Engineer: A methionine sits on a target helix, within a site that also takes in a strand and nearby loops. The protein is a YbaK/EbsC family member from Weissella confusa, possibly just one domain of it.

The target sequence is MIAGYAGTRTKTLLLNNSNKTEYYLVVMSDNVRLDLKKFQSTVQSTRLSMASPERLKIKLGVTPGSVSIFGLLNNVDHDVHVYFDEQIVSTETLVFHPNDNTQTWFIKTGDVMKFVQEMGFEPNVVAL

The starting nanobody is EVQLVESGGGLVQAGGSLRLSCVASGITSGITLMAWYRQPPGNERDWVATIQTRNETYADSVKGRFTVSRDNAKNTLYLQMNSLEPEDTATYYCWDYIDQIWGQGTLVTVSS

A model of the two together, with the target as the first chain:
């Protein structure tokens, strides 16, 4: 149990289009489900699905359950497009829980956004 | 230190237009990730629009009516609001994601 907890809990998902030419890293609140049809419309993509473990490893160097924005360090092709839910990015601190009961990371939202920019990606903010 | 100052608010009839400005002093790298939020009377702050290096995104309720833009020579963020409706009545704030700083707000009142 985290005492003094003030951050917004998040989850991170990697999606791809059907021909695996475009990838979407979505950061959102961990207590809501991503509406894939709405997101497809938002990004103007054809059908999207969750990236397989193989795609996670190739694109982000991560395994299922460890997906995070820090995987962007491994995305040399810069073909991963980053999206943040607007509901979480006005809060001061984001909480990452990369392995449900092993670690909890508290990171200032501004530092998360700055990291994404410094890695050469656009931190897109949308309604999810 | 970054400071954000909004202006341009006022009373406008439904169907009218306003342009809001947010002057960002103390920014050294230009406007790269900022947003407009609004707080209707008695309610929480709602996201309106975000401007990024190459993209702009909008809340569904303002798409097609509002346009966010910037002038980096003046370190100023703009919100052009067209086809205003009474539900657009709010205090409008600019927000800097990187430095996590709010402006003081500018009041927009849309009368029917």
């Amino acid at each position: 149990m985290i005492a003094g907890y003030a951050g917004t809990r998040t989850k991170t998902l990697l999606l791809n289009n059907s021909n695996k030419t475009e990838y979407y890293l979505v950061v959102m609140s961990d207590n809501v489900r991503l509406d894939l049809k709405k997101f497809q419309s938002t990004v103007q993509s054809t059908r999207l699905s969750m990236a397989s473990p193989e795609r996670l490893k190739i694109k982000l160097g991560v395994t299922p359950g460890s997906v995070s924005i820090f995987g962007l360090l491994n995305n040399v092709d810069h073909d991963v497009h980053v999206y943040f839910d607007e509901q979480i990015v006005s809060t001061e601190t984001l909480v990452f829980h990369p392995n449900d009961n092993t670690q909890t990371w508290f990171i200032k939202t501004g530092d998360v956004m700055k990291f994404v920019q410094e890695m050469g990606f656009e931190p897109n903010v949308v309604a999810l | 230190e970054v400071q954000l100052v909004e202006s341009g608010g006022g009373l406008v009839q439904a169907g009218g237009s306003l342009r809001l400005s947010c002057v960002a002093s103390g920014i050294t790298s230009g406007i790269t990730l900022m947003a407009w939020y609004r707080q209707p009377p008695g309610n929480e702050r709602d996201w309106v629009a975000t401007i990024q290096t190459r993209n702009e995104t909008y809340a569904d309720s303002v798409k097609g009516r509002f346009t966010v833009s910037r002038d980096n020579a003046k370190n100023t963020l703009y919100l052009q609001m067209n086809s205003l409706e009474p539900e657009d009545t709010a205090t409008y704030y600019c927000w800097d994601y990187i430095d996590q700083i709010w402006g003081q707000g500018t009041l927009v009142t849309v009368s029917s």

How do they meet?

Analyst: Every structure here is computed, and every effect reflects a model's rating of the interface rather than a measurement. Numbering runs sequentially along each chain, with no antibody scheme. That methionine, target M113, touches binder L33 in CDR1 and Y97 and I98 in CDR3. CDR2 lies along target E122 to V126, while framework residues Y37 and W47 reach target S90 and E86, respectively.

Engineer: Mutations go onto the incumbent, the best design so far. What does Q52→E do?

Analyst: Predicted affinity drops sharply. Binder Q52 hydrogen-bonds to target E122 and N124 and the backbone of P123 and V125, whereas the candidate has no reliable placement. Glutamate lacks the amide's donor hydrogens and brings negative charge near E122, either of which could be responsible.

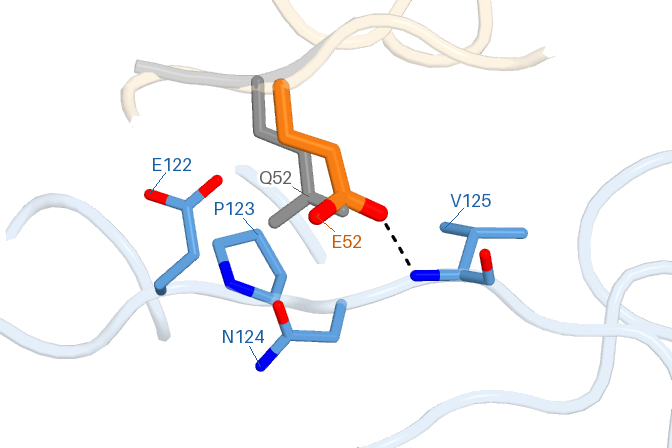
Q52→E beside target E122 to V125, with the old side chain gray, the new one orange and target residues blue. Each close-up shows one of several predicted models, with close polar atoms joined by dashes; the text counts only contacts that most of the models share.

Engineer: And Y97→D with I98→V?

Analyst: That pair is predicted to bind far worse. Binder Y97 rests against target V89, M113 and V125, and I98 against M113 and K114. The model cannot confidently dock the candidate. A charge on that nonpolar patch may be costly, but the two mutations are not separated.

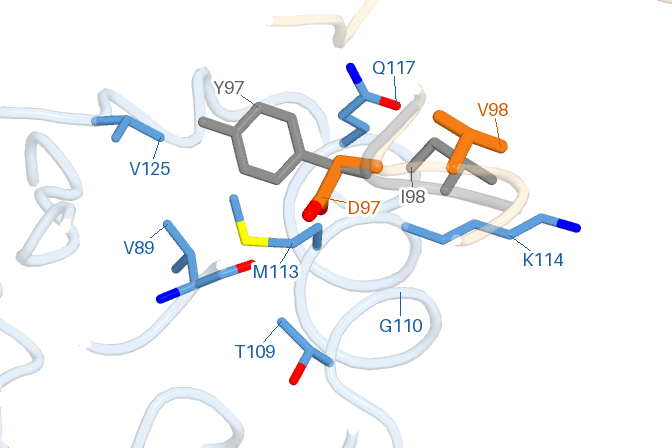
Y97→D and I98→V laid onto the earlier pose, near target V89, M113, K114 and V125.

Engineer: What about R54→Q and T57→Y?

Analyst: The modelled interaction gets weaker. Binder position 54 keeps its backbone hydrogen bond to target E122. Tyrosine at 57 bonds to target N124 but gives up threonine's packing and backbone bond at V125. Binder T32, W47 and Y97 also lose contacts, so the ring may disturb the wider fit, though R54→Q could contribute.

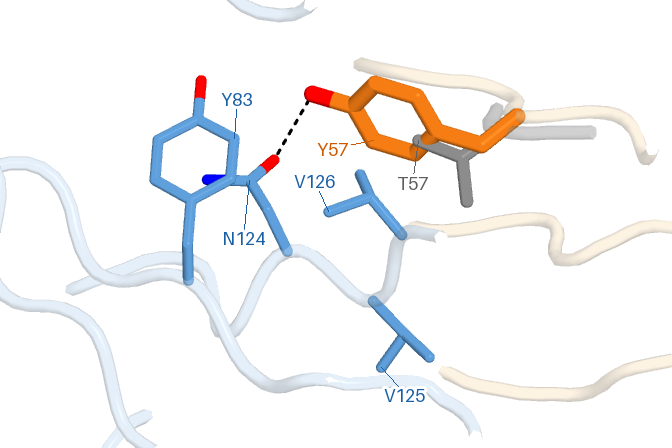
T57→Y beside target N124, V125 and V126.

Engineer: How does L33→F fare?

Analyst: It is greatly inferior by the score. Binder L33 fits against target M113 and P123, and with phenylalanine no trustworthy arrangement emerges. Both side chains are hydrophobic, so the rigid ring may simply be too bulky.

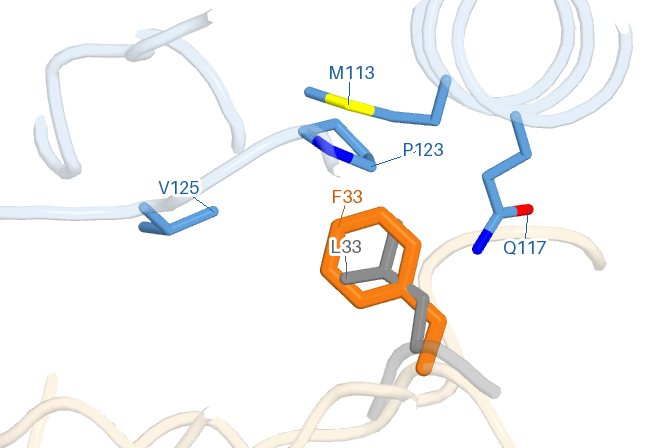
L33→F near target M113, Q117 and P123.

Engineer: What happens with Y97→V?

Analyst: Predicted affinity increases, making this the incumbent. Valine retains only target V89 from tyrosine's partners. Binder L33 also loses target P123, Q52 its bond to N124, and R54 its bond to E122. These losses do not explain the gain, although a compact side chain might relieve crowding.

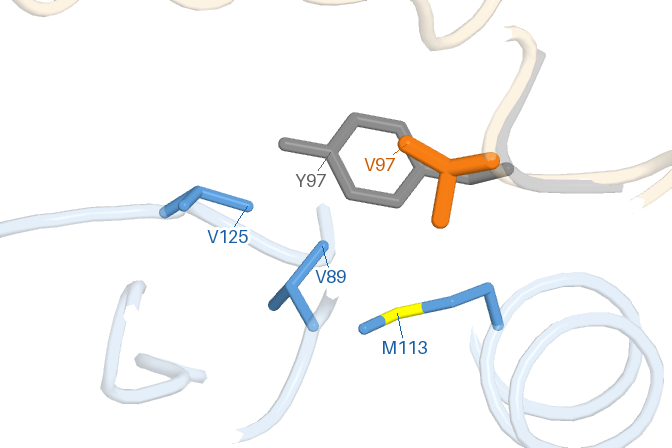
Y97→V near target V89, M113 and V125.

Engineer: With V97 in place, what about Q52→P and R54→M?

Analyst: The modelled interaction becomes much weaker. Proline merely leans on target E122, without glutamine's hydrogen bonds, and binder N55 loses its bond to target N124. Methionine at 54 engages E122 more than arginine does, and binder T53 bonds there too. Those gains seem not to replace the polar contacts along the strand.

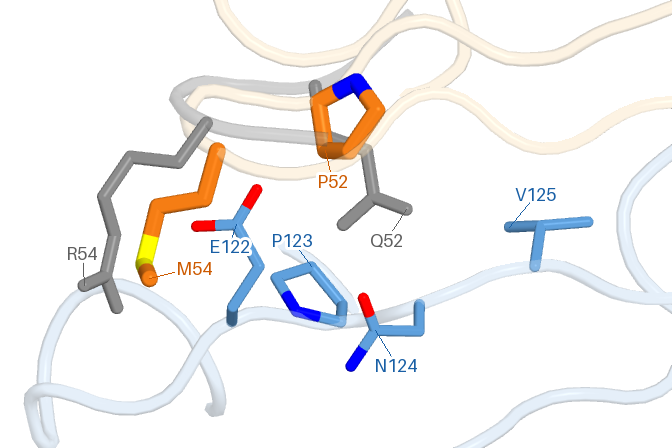
Q52→P and R54→M along target E122 to V125.

Engineer: Suppose Q52→Y comes with T57→Y.

Analyst: Predicted binding is far worse. In the incumbent, binder Q52 and T57 both hydrogen-bond to the backbone of target V125. The candidate's position is too uncertain to read contacts from. Two large rings may not fit where these smaller polar side chains approach the strand.

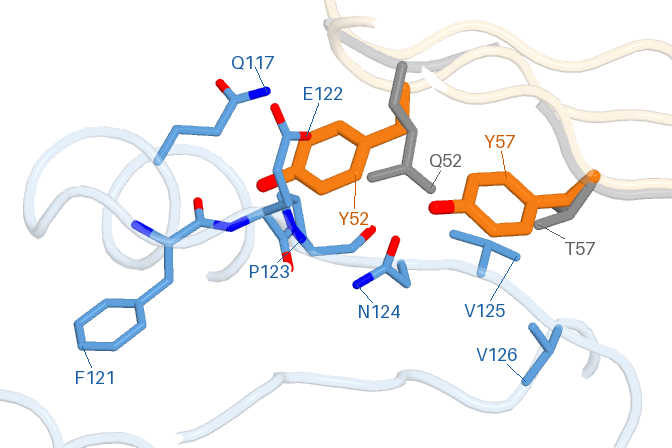
Q52→Y and T57→Y laid onto the earlier pose, near target E122 to V126.

Engineer: And the smaller Q52→T?

Analyst: This lowers predicted affinity considerably. Threonine still bonds to target E122 but misses the backbone of P123 and V125, even as binder T32 and L33 gain contacts. Polarity alone appears insufficient, and glutamine's longer reach probably matters.

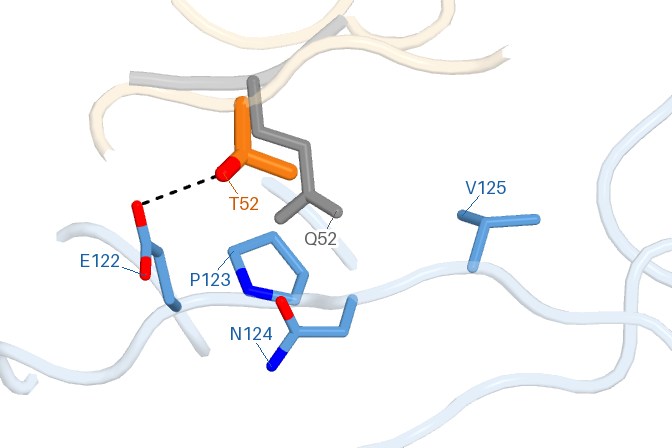
Q52→T beside target E122, P123, N124 and V125.

Engineer: What do T32→S and Q100→R do?

Analyst: The candidate is inferior by the score. Either residue at binder position 32 only grazes target Q117. Arginine at 100 trades glutamine's contact with target G110 for bonds to the backbone of V89, S90 and T91. CDR2 gains bonds too, but binder Q52 loses target P123 and V97 loses V89. Extra hydrogen bonds evidently need not improve a prediction.

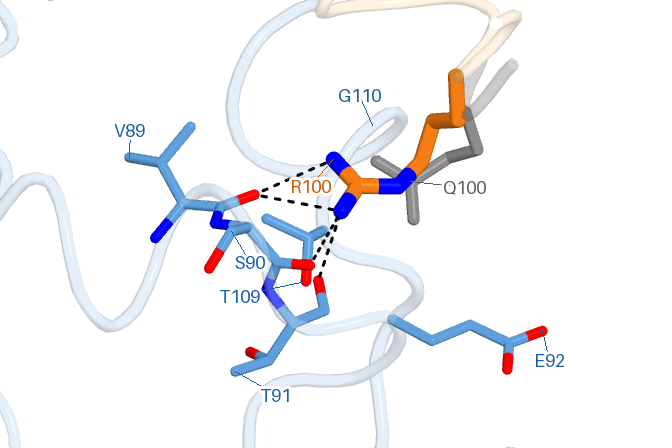
Q100→R near target V89, S90, T91 and G110.

Engineer: How about Q52→Y alone?

Analyst: By itself it is predicted to bind much worse. The ring lies against target Q117, E122 and P123, replacing glutamine's hydrogen bonds. The nanobody shifts, and binder T57 stops packing against target V125. This mutation could therefore account for the double-tyrosine result without help.

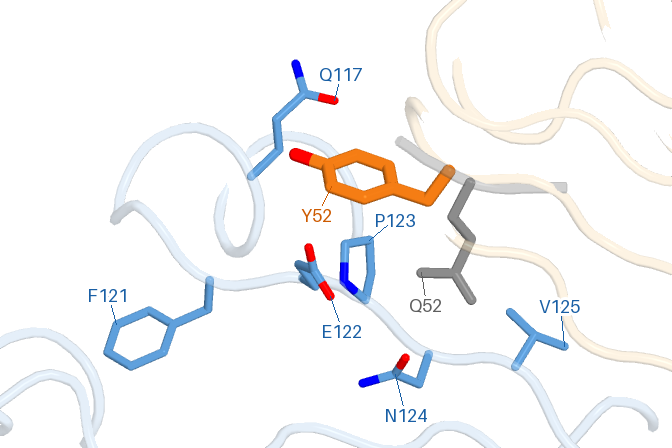
Q52→Y near target Q117, E122, P123 and V125.

Engineer: What comes of V97→W with I98→Q?

Analyst: A large decrease in predicted affinity. Binder V97 touches target V89 and I98 touches M113 and K114, but the candidate yields no credible docking. Tryptophan may crowd the patch, while glutamine offers a less hydrophobic surface to the helix. Either could be at fault.

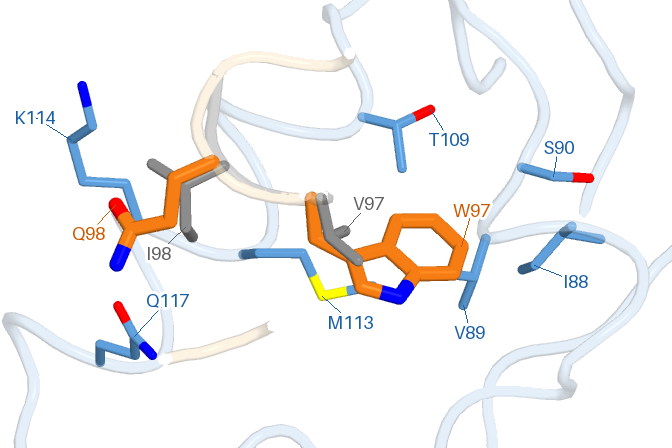
V97→W and I98→Q laid onto the earlier pose, near target V89, M113 and K114.

Engineer: And the more conservative V97→I with I98→L?

Analyst: The modelled interaction weakens greatly. Isoleucine keeps target V89, leucine keeps M113 and K114 and adds Q117, and binder Q52 regains its bond to target N124. The contacts leave the drop unexplained, though side-chain size and branching may matter here.

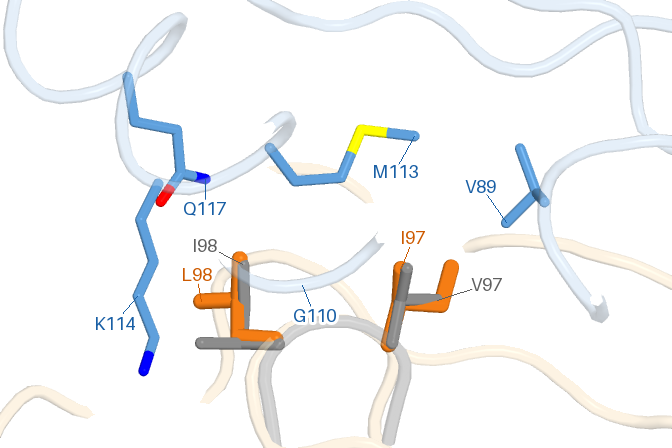
V97→I and I98→L near target V89, M113, K114 and Q117.

Engineer: What about L33→I and R54→K?

Analyst: They are far inferior by the score. Isoleucine adds target Q117 and P123 to leucine's M113 contact, and lysine engages E122 more closely than arginine. Binder T53, V97 and Q100 gain contacts as well. Nothing in those gains accounts for the decline, and neither mutation is isolated.

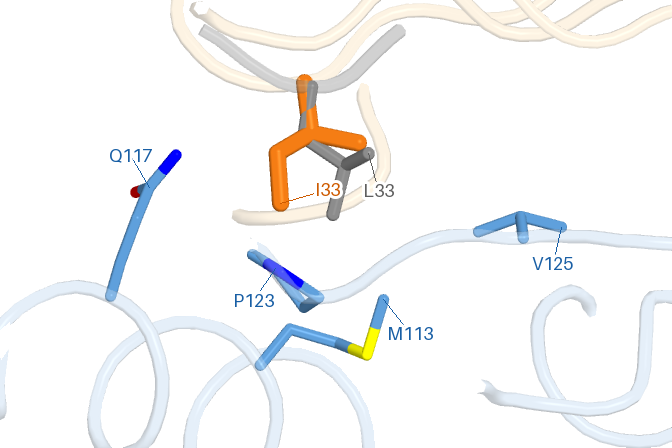
L33→I near target M113, Q117 and P123.

Engineer: What is the effect of T57→N?

Analyst: The modelled interaction gets stronger, and N57 is carried forward. Like threonine, asparagine bonds to the backbone of target V125 and contacts V125 and V126. Elsewhere, binder T32 gains a bond to target Q117 and Y37 to the backbone of E86. Binder Q52 loses its bonds to target E122 and P123 but now rests against E122. The benefit may come from a subtle resettling of the interface.

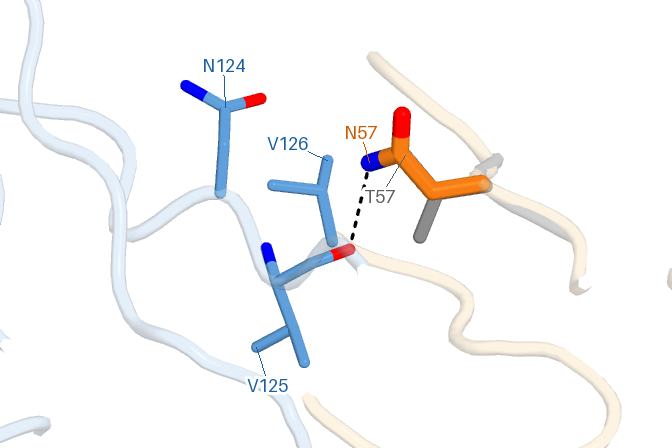
T57→N beside target N124, V125 and V126.

Engineer: On that incumbent, what do T53→V and W95→R do?

Analyst: Together they are predicted to bind better and become the incumbent. Binder position 53 keeps its backbone bond to target E122, which needs no particular side chain. Arginine at 95 preserves tryptophan's contact with target S90 and its bond to the V89 backbone. Binder Q100 regains bonds to the backbone of target E92, T109 and G110, perhaps outweighing contacts lost by binder Y37, V97 and W102. Neither mutation can take sole credit.

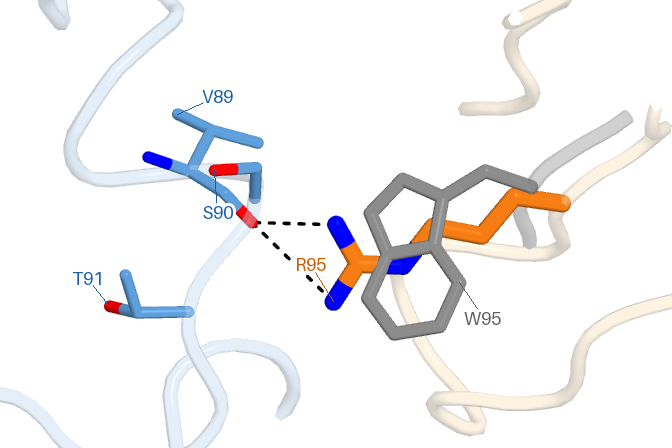
W95→R beside target V89, S90 and T91.

Engineer: How does L33→S with I98→V compare?

Analyst: Predicted affinity decreases. Serine leaves target M113 and just brushes Q117, while valine keeps K114 but also loses M113. Binder T32 drops its bond to target Q117, although Q52 picks up P123. Uncovering the methionine on both sides is a plausible cause.

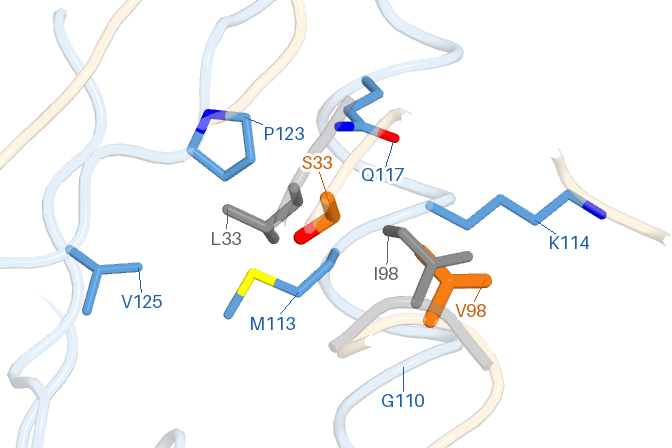
L33→S and I98→V near target M113, K114 and Q117.

Engineer: And L33→A?

Analyst: It is predicted to bind much worse. Alanine cannot reach target M113 and only skims Q117. With phenylalanine also faring poorly, this suggests that binder position 33 needs leucine's size and shape. These contacts do not explain why the serine-containing pair suffers less.

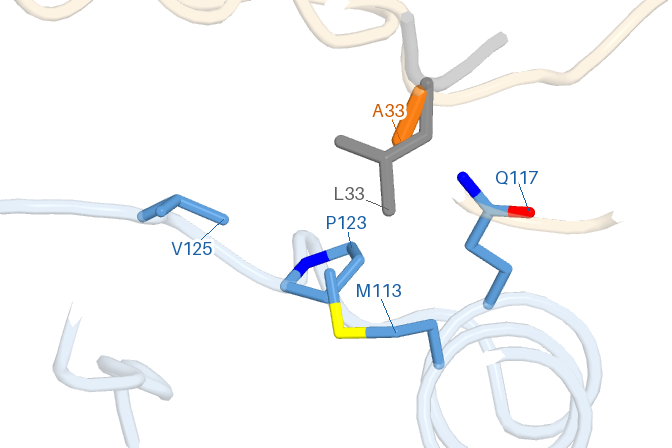
L33→A near target M113, Q117 and P123.

Engineer: Which design comes out best overall?

Analyst: The one combining Y97→V, T57→N, T53→V and W95→R. It is predicted to bind far better than the start, with a confidently modelled interface.

Its sequence is EVQLVESGGGLVQAGGSLRLSCVASGITSGITLMAWYRQPPGNERDWVATIQVRNENYADSVKGRFTVSRDNAKNTLYLQMNSLEPEDTATYYCRDVIDQIWGQGTLVTVSS

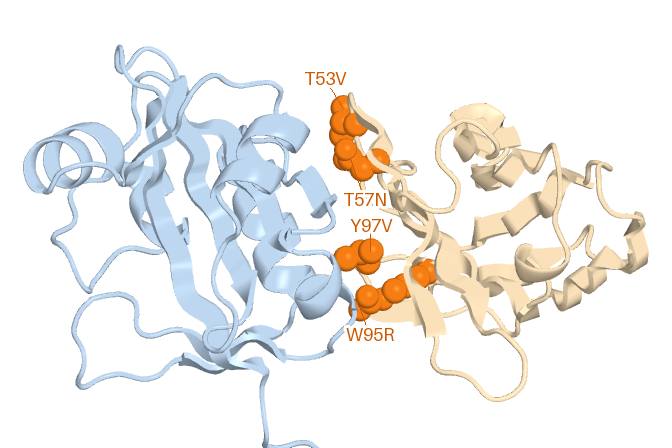
The final complex, with the target pale blue, the binder pale orange and side chains that differ from the start as orange spheres.

Engineer: What does this target want from a binder?

Analyst: The predictions favor covering target M113 with medium-sized aliphatic side chains, binder L33 and I98. At binder position 97, compact valine beats tyrosine, despite making no clear contact in the final model.

Around target E122 and N124, they favor the polar CDR2 arrangement, where binder R54 forms a salt bridge with E122 and N55 hydrogen-bonds to both. Glutamine beats every replacement tried at binder position 52, although it ends up only packing against E122. Binder N57, T50 and W47 together cover target V125 and V126. Hydrogen bonds from binder R95 and Q100 to the target backbone, and from T32 to target Q117, complete the interface.

The predictions argue against an acid or a ring at binder position 52, and against a ring or a tiny side chain at 33. Tyrosine at 57 and replacements for I98 also look unfavorable, though they appear only in pairs. Even conservative swaps that add contacts can lower predicted affinity, so fit seems to count for more than the number of contacts.